Side-chain replacements in a minibinder against a DUF6932 family protein

The target was a DUF6932 family protein from an unclassified Bifidobacterium.

Target sequence: MTLPTLEEFRKLEVLPYTRPSDPLSCTEEDVEGLFLFSQQRKSIWRCFMDWQKRVLRLFGSARFWLNGSFVTIKENPHDIDVVVIVSRKSFREAITLHSTEFADLTTHNDSDGNRVQPCSGMVDSFITVEEPKILGYWDNLWSSVNTDKHYLSDGITRKRYLEVTPA

Starting minibinder sequence: MSEEEEEALENMLVDLYLLEQMFESGNPAGPKALAENLDEMKKQVKAAKAALKKKDAKASQEAKEKFEKLKEKFEKELQ

Co-folded model of the target and the binder:
Amino acid sequence: MTLPTLEEFRKLEVLPYTRPSDPLSCTEEDVEGLFLFSQQRKSIWRCFMDWQKRVLRLFGSARFWLNGSFVTIKENPHDIDVVVIVSRKSFREAITLHSTEFADLTTHNDSDGNRVQPCSGMVDSFITVEEPKILGYWDNLWSSVNTDKHYLSDGITRKRYLEVTPA
Amino acid sequence: MSEEEEEALENMLVDLYLLEQMFESGNPAGPKALAENLDEMKKQVKAAKAALKKKDAKASQEAKEKFEKLKEKFEKELQ
Repeated sequence: MTLPTLEEFRKLEVLPYTRPSDPLSCTEEDVEGLFLFSQQRKSIWRCFMDWQKRVLRLFGSARFWLNGSFVTIKENPHDIDVVVIVSRKSFREAITLHSTEFADLTTHNDSDGNRVQPCSGMVDSFITVEEPKILGYWDNLWSSVNTDKHYLSDGITRKRYLEVTPA
Repeated sequence: MSEEEEEALENMLVDLYLLEQMFESGNPAGPKALAENLDEMKKQVKAAKAALKKKDAKASQEAKEKFEKLKEKFEKELQ
């Protein structure tokens, strides 16, 4: 399964929703071929790639779901939304033995209550575990388009998101 | 204190983190009942920690059982 061309994607505006809902599997090269059509997107992706290396160093292995306005026709998204999926065991080890590094890799509130995102705010990251109920929650959330996406054509309420395999 | 009880506490910590993250991602300004449920789950984690320190297996099991009921309720309402 392949991503559309940029010309096709500009007409689609989002990746088309499927039934049943699931992520579209792709490579990092596939993402680079379609989604880096502005300088802001290139900056986000460079930080994502560096951040992803840190995530893989901490967890050993992980799956990565990509979403948000980055996975739409929006010219200049502020960030990329990422769900990192790891084993329960590695998650447990990370939060108990490596809590400072774990916190640095995920979106959280600082001691003043301000929302902090990795990569100077360019990555909005959620680290979770590979369990059916939890992944079902994320799939349901990430296949929906809410009304605050005014840069999309009317009537777009459902979409697909990506799973990118690290190289 | 048994390795099983420590692992149970650690899994409660994982579950609390995951549910809090999902609450913030989907409905962070949402229903007060879900926020209160998270607060009760935090109290059960504190109770489990105290039970482990005192080596009180009955109290540890009670905290775990209450936590699991709260977790099930939270997950059902989140969907």

Every structure and binding outcome here came from prediction, and none was measured.

The first candidate made the binder replacements Gln21→Phe, Glu24→Leu and Leu78→Ile, and it was predicted to bind more tightly. On the binder's first helix, Gln21 had hydrogen-bonded to the backbone of target Ile127 and rested against Phe126 and Trp138. Phenylalanine gave up that bond and settled among the target's Phe91, Phe102, Thr106, Phe126 and Ile127, a largely hydrophobic patch that should suit an aromatic ring. Glu24 had lacked a steady partner, whereas leucine met target Thr107 and made a backbone hydrogen bond to Arg115. On the third helix, position 78 stayed against target Tyr137, although binder Met22 and Ser25 lost their hydrogen bonds to that tyrosine. No single replacement could be given the credit, and all three were carried forward in the parent sequence.

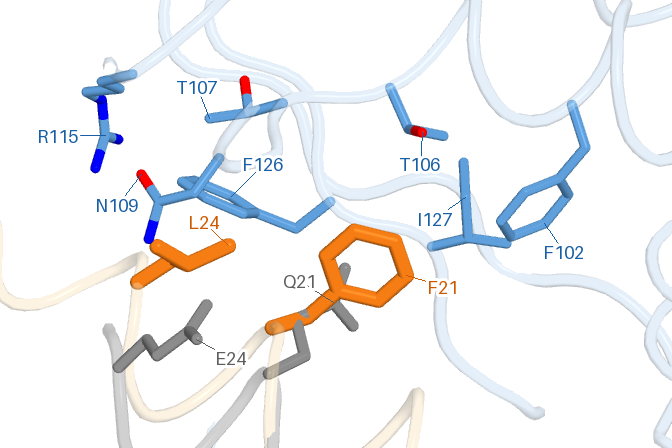
Gln21→Phe and Glu24→Leu near target Phe102, Thr107, Arg115 and Phe126, with old side chains in gray, new ones in orange and target residues in blue. Here and below, any dashes link polar atoms that lie close in one sampled model; the description keeps to bonds found in a majority of the models.

Met22→Tyr, on the first helix, left predicted binding about the same. The ring kept methionine's contacts with target Tyr137 and Trp138 and also reached Leu141, while binder Glu75 came against Tyr137. This surface apparently accepted either large side chain without rewarding the extra contact, and Met22 stayed.

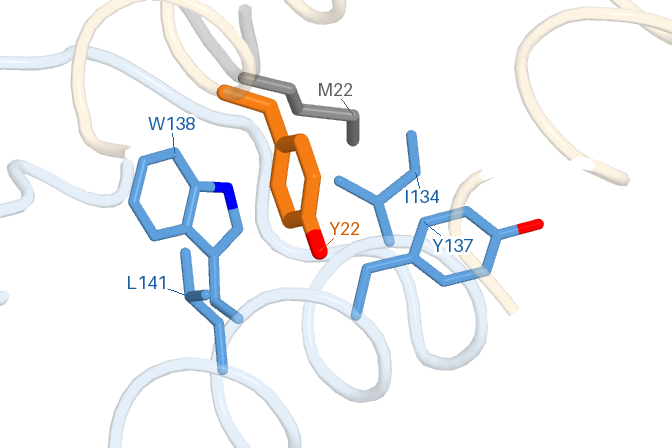
Met22→Tyr beside target Ile134, Tyr137, Trp138 and Leu141.

The next candidate combined Asn11→Gln, Leu18→Tyr and Leu24→His along the first helix, and it was predicted to bind far worse. In the parent sequence, Asn11 hydrogen-bonded to target Arg92, Leu18 sat against target Phe91, Thr128 and Val129, and Leu24 lay on target Thr107. The altered binder could not be placed reliably, so its contacts were unknown. Tyrosine may have been too bulky for leucine's place, but the other replacements could also have contributed.

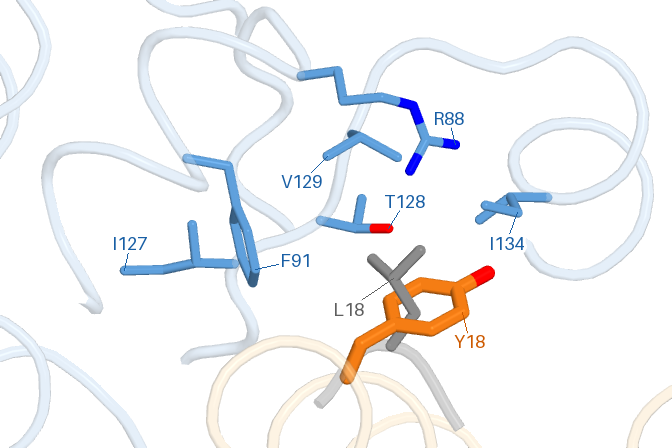
Leu18→Tyr with target Phe91, Thr128, Val129 and Ile134.

With Leu13→Lys, the modelled interface neither improved nor deteriorated appreciably. Leucine had leaned on target Ile95, which lysine only grazed, and binder Glu7 lost its salt bridge to target Arg92. The hydrophobic contact at position 13 therefore seemed dispensable, but the replacement was not kept.

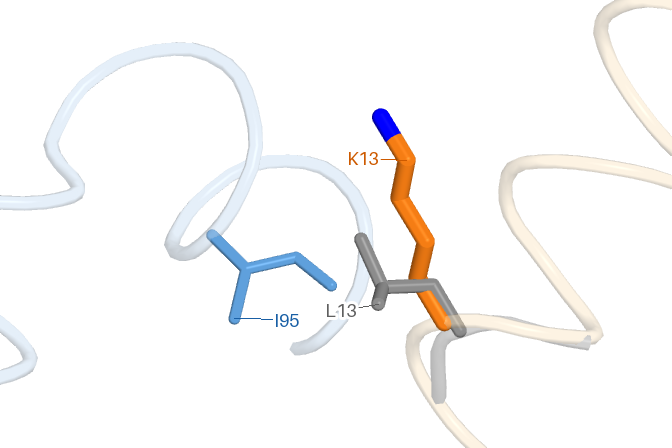
Leu13→Lys next to target Ile95.

Together, Glu10→Tyr, Ser25→Phe and Asn27→Val were predicted to diminish binding greatly. Tyr10 still lay against target Arg92 and Thr96, but a neutral ring could not keep glutamate's salt bridge, and binder Asn11 lost its hydrogen bond to the same arginine. Phe25 extended serine's contacts with target Phe126 and Trp138 to Leu141 and Trp142. Position 27, in a loop, had no lasting partner before or after. The lost polar bonds may have outweighed the added packing, or the ring at position 25 may have crowded the helix.

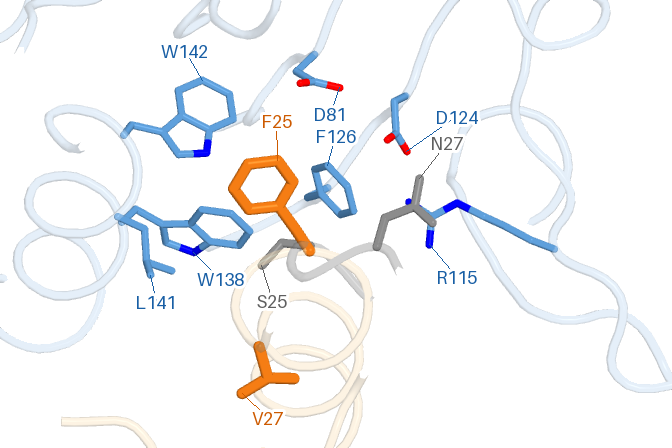
Ser25→Phe and Asn27→Val with target Phe126, Trp138, Leu141 and Trp142.

A candidate carrying Glu7→Val, Glu10→Ser and Glu75→Asp was predicted to bind more weakly. Both first-helix glutamates had formed salt bridges with target Arg92. Valine hardly reached it, and serine offered a hydrogen bond but no charge. On the third helix, the shorter Asp75 lost the salt bridge that Glu75 had made with target Lys133. A reasonable reading was that these basic target residues favored acidic partners long enough to reach them.

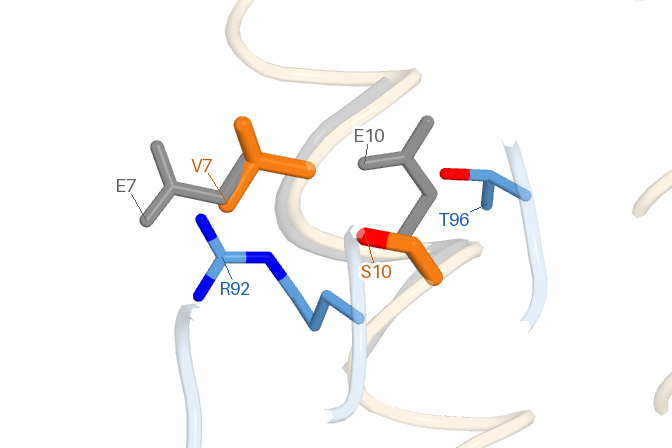
Glu7→Val and Glu10→Ser beside target Arg92 and Thr96.

When Leu13→Phe, Phe21→Trp and Ser25→Asn were introduced, the modelled interface deteriorated sharply. Trp21 touched target Thr107 and Phe126 but lost the hold that phenylalanine had on Phe91, Phe102, Thr106 and Ile127. Phe13 gave up leucine's contact with target Ile95, while Asn25 kept the same neighbors as serine. The larger indole probably fitted the aromatic patch poorly, though it was not tried alone.

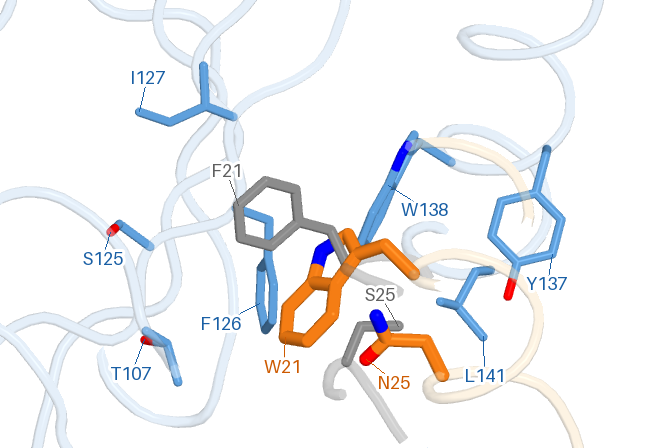
Phe21→Trp and Ser25→Asn with target Thr107, Phe126, Ile127 and Trp138.

Glu10→Lys, Asp15→Tyr and Leu18→Met gave a binder predicted to bind far more weakly. No trustworthy arrangement of the complex emerged, leaving only the old contacts as a guide. Glu10 had paired with target Arg92, and Asp15 with target Arg88. Reversing one charge and removing the other would be expected to undo that pairing. Any effect of methionine in leucine's place against target Phe91 could not be separated out.

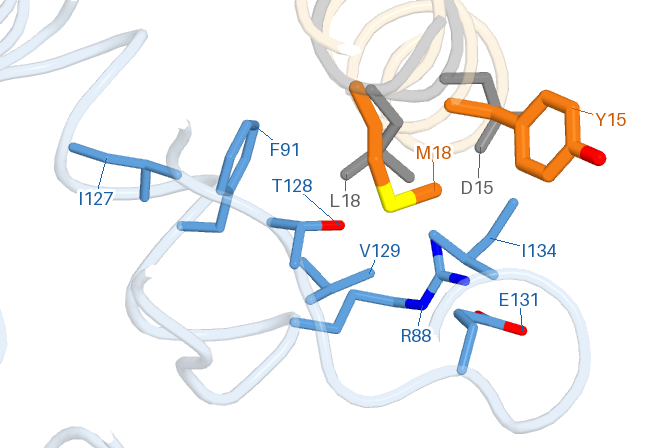
Asp15→Tyr and Leu18→Met with target Arg88, Phe91, Thr128 and Val129.

Next came Asn11→Asp, Leu18→Tyr and Glu75→Asp, which were predicted to diminish binding severely. The binder's position on the target was again uncertain. The original residues had engaged the target at Arg92, the surface around Phe91, and Lys133, respectively. Tyr18 had now accompanied a large loss in two different combinations, which strengthened the suspicion of crowding without proving it.

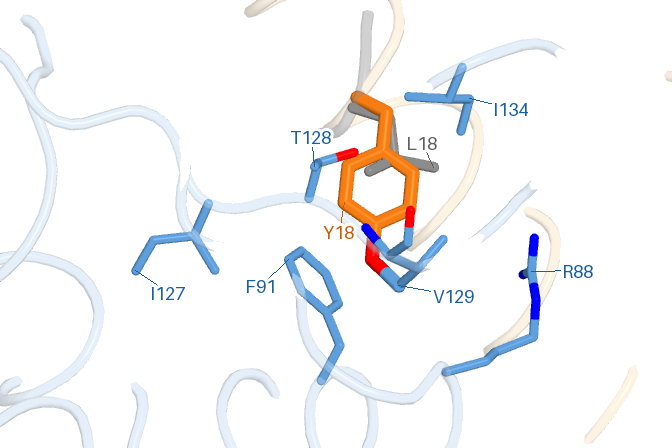
Leu18→Tyr among target Arg88, Phe91, Val129 and Ile134.

The combination of Asn11→His, Asp15→Leu and Phe21→Arg was predicted to bind much worse. There was no dependable model from which to read new contacts. Chemically, leucine could not keep Asp15's salt bridge to target Arg88, and histidine might not reproduce Asn11's hydrogen bond to target Arg92. Arginine also put a charge where Phe21 had nestled among hydrophobic side chains, which would likely be costly to bury.

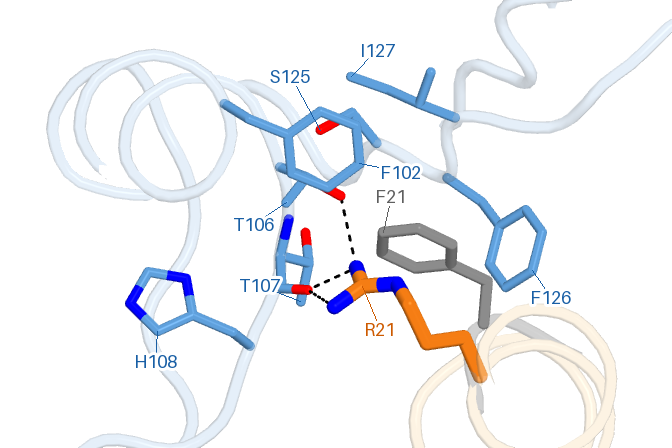
Phe21→Arg with target Phe102, Thr106, Phe126 and Ile127.

The single replacement Leu18→Val was predicted to boost binding. Valine kept leucine's contacts with target Phe91 and Val129 and exchanged Thr128 for Ile134. A shorter, branched side chain seemed to fit this hydrophobic spot more comfortably, even though valine generally favors helices less than leucine does. With nothing else changed, the gain belonged to Val18, and it joined the parent sequence.

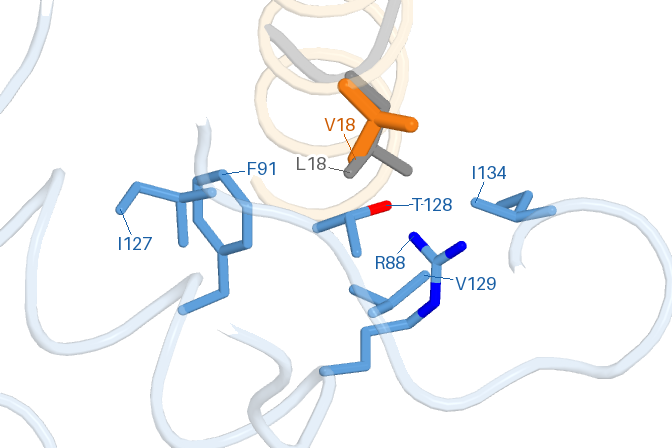
Leu18→Val with target Phe91, Thr128, Val129 and Ile134.

Against this new parent sequence, Val18→Asn, Leu24→Ser and Gln79→Asp were predicted to diminish binding greatly. Asn18 hydrogen-bonded to target Thr128 and the backbone of Val129, but lost Phe91. Ser24 lacked the backbone hydrogen bond to target Arg115 and only brushed Phe126. At the binder's C-terminus, Asp79 lost glutamine's faint contact with target Tyr137. The new hydrogen bonds apparently did not repay these losses, perhaps because a polar amide must shed water to enter a hydrophobic site.

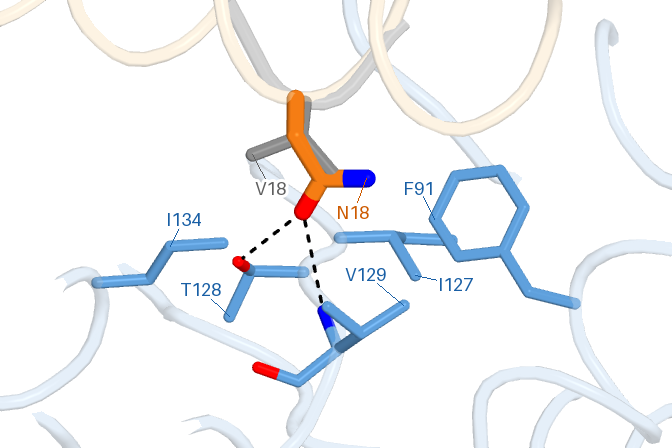
Val18→Asn beside target Phe91, Thr128, Val129 and Ile134.

Ser25→Gly, at the end of the first helix, made little difference to predicted binding. Serine had rested on target Phe126 and Trp138, whereas glycine only skimmed them and Leu141. Nearby, binder Leu24 came against target Phe126, and Met22 gained a backbone hydrogen bond to target Tyr137 while losing Ile134. These shifts may have balanced out, and Ser25 was retained.

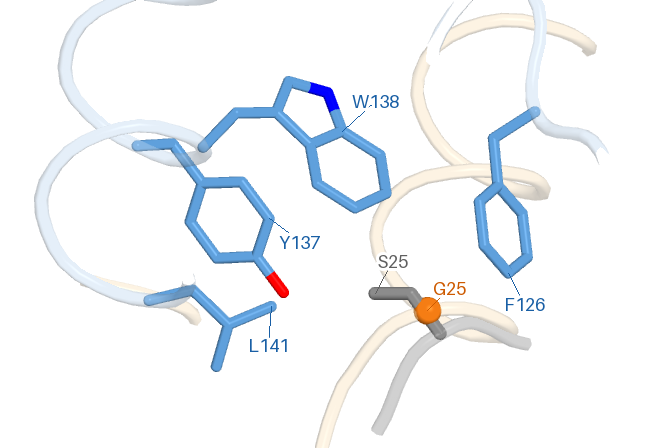
Ser25→Gly near target Phe126, Tyr137, Trp138 and Leu141.

With Val18→Trp alone, the binder was predicted to bind far worse. Valine had fitted against target Phe91, Val129 and Ile134, but the tryptophan version found no convincing placement. This was the most direct suggestion that the site had little room, and it agreed with both tyrosine candidates and with valine's advantage over leucine.

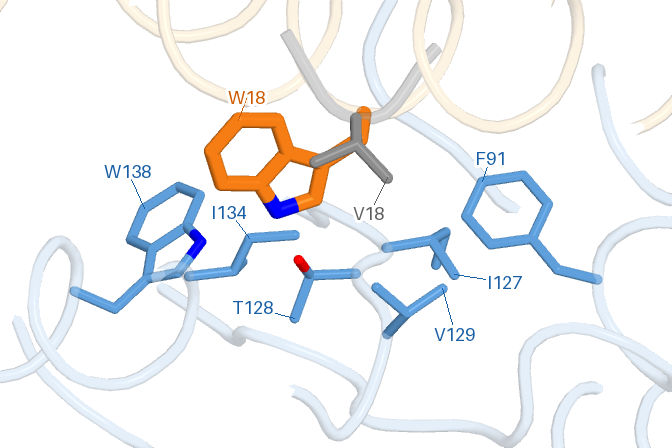
Val18→Trp laid onto the pose of the parent sequence, with target Phe91, Val129, Ile134 and Trp138.

After Leu24→Thr, the modelled interface deteriorated. The backbone hydrogen bond to target Arg115 disappeared, and threonine made only glancing contact with that arginine and Phe126. A side chain can influence a backbone bond indirectly, so threonine's weaker preference for helices may have shifted this turn. Leu24 was kept.

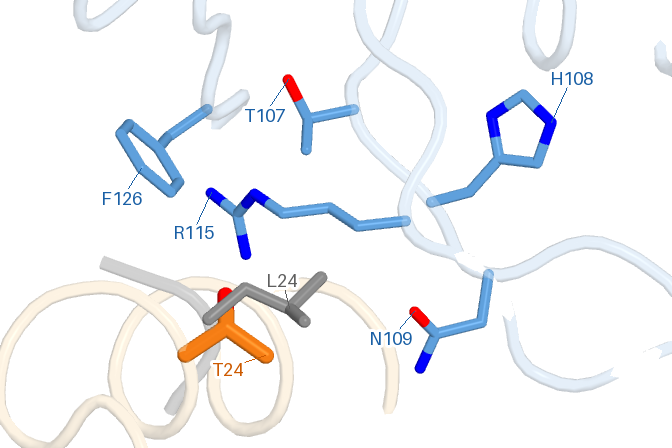
Leu24→Thr with target Thr107, Arg115 and Phe126.

The best design overall thus carried Leu18→Val, Gln21→Phe, Glu24→Leu and Leu78→Ile. It was predicted to bind far better than the starting minibinder, and its interface was modelled with confidence.

Final sequence: MSEEEEEALENMLVDLYVLEFMFLSGNPAGPKALAENLDEMKKQVKAAKAALKKKDAKASQEAKEKFEKLKEKFEKEIQ

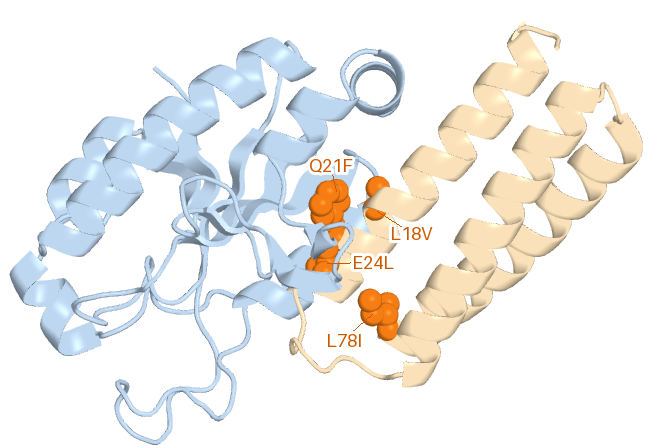
The final complex, with the target in pale blue, the binder in pale orange and side chains that differ from the start as orange spheres.

For this target, the predictions favored a first helix with an acidic and polar stretch followed by a closely fitted hydrophobic one. In the former, binder Glu7, Glu10 and Asn11 engaged target Arg92, and Asp15 paired with target Arg88. In the latter, binder Val14 and Tyr17 covered target Phe91, position 18 did best with a small hydrophobic side chain, and position 21 with phenylalanine against target Phe102 and Phe126. Methionine or tyrosine at position 22 suited target Tyr137 and Trp138, with binder Ile78 alongside, and leucine was preferred at position 24. Position 13 tolerated lysine, and position 25 glycine.

The predictions argued most directly against tryptophan at position 18 and threonine at position 24. On the weaker evidence of combined replacements, they also discouraged tyrosine or asparagine at position 18, tryptophan or arginine at position 21, a bulky ring at position 25, and removal of the acids facing the target's arginines.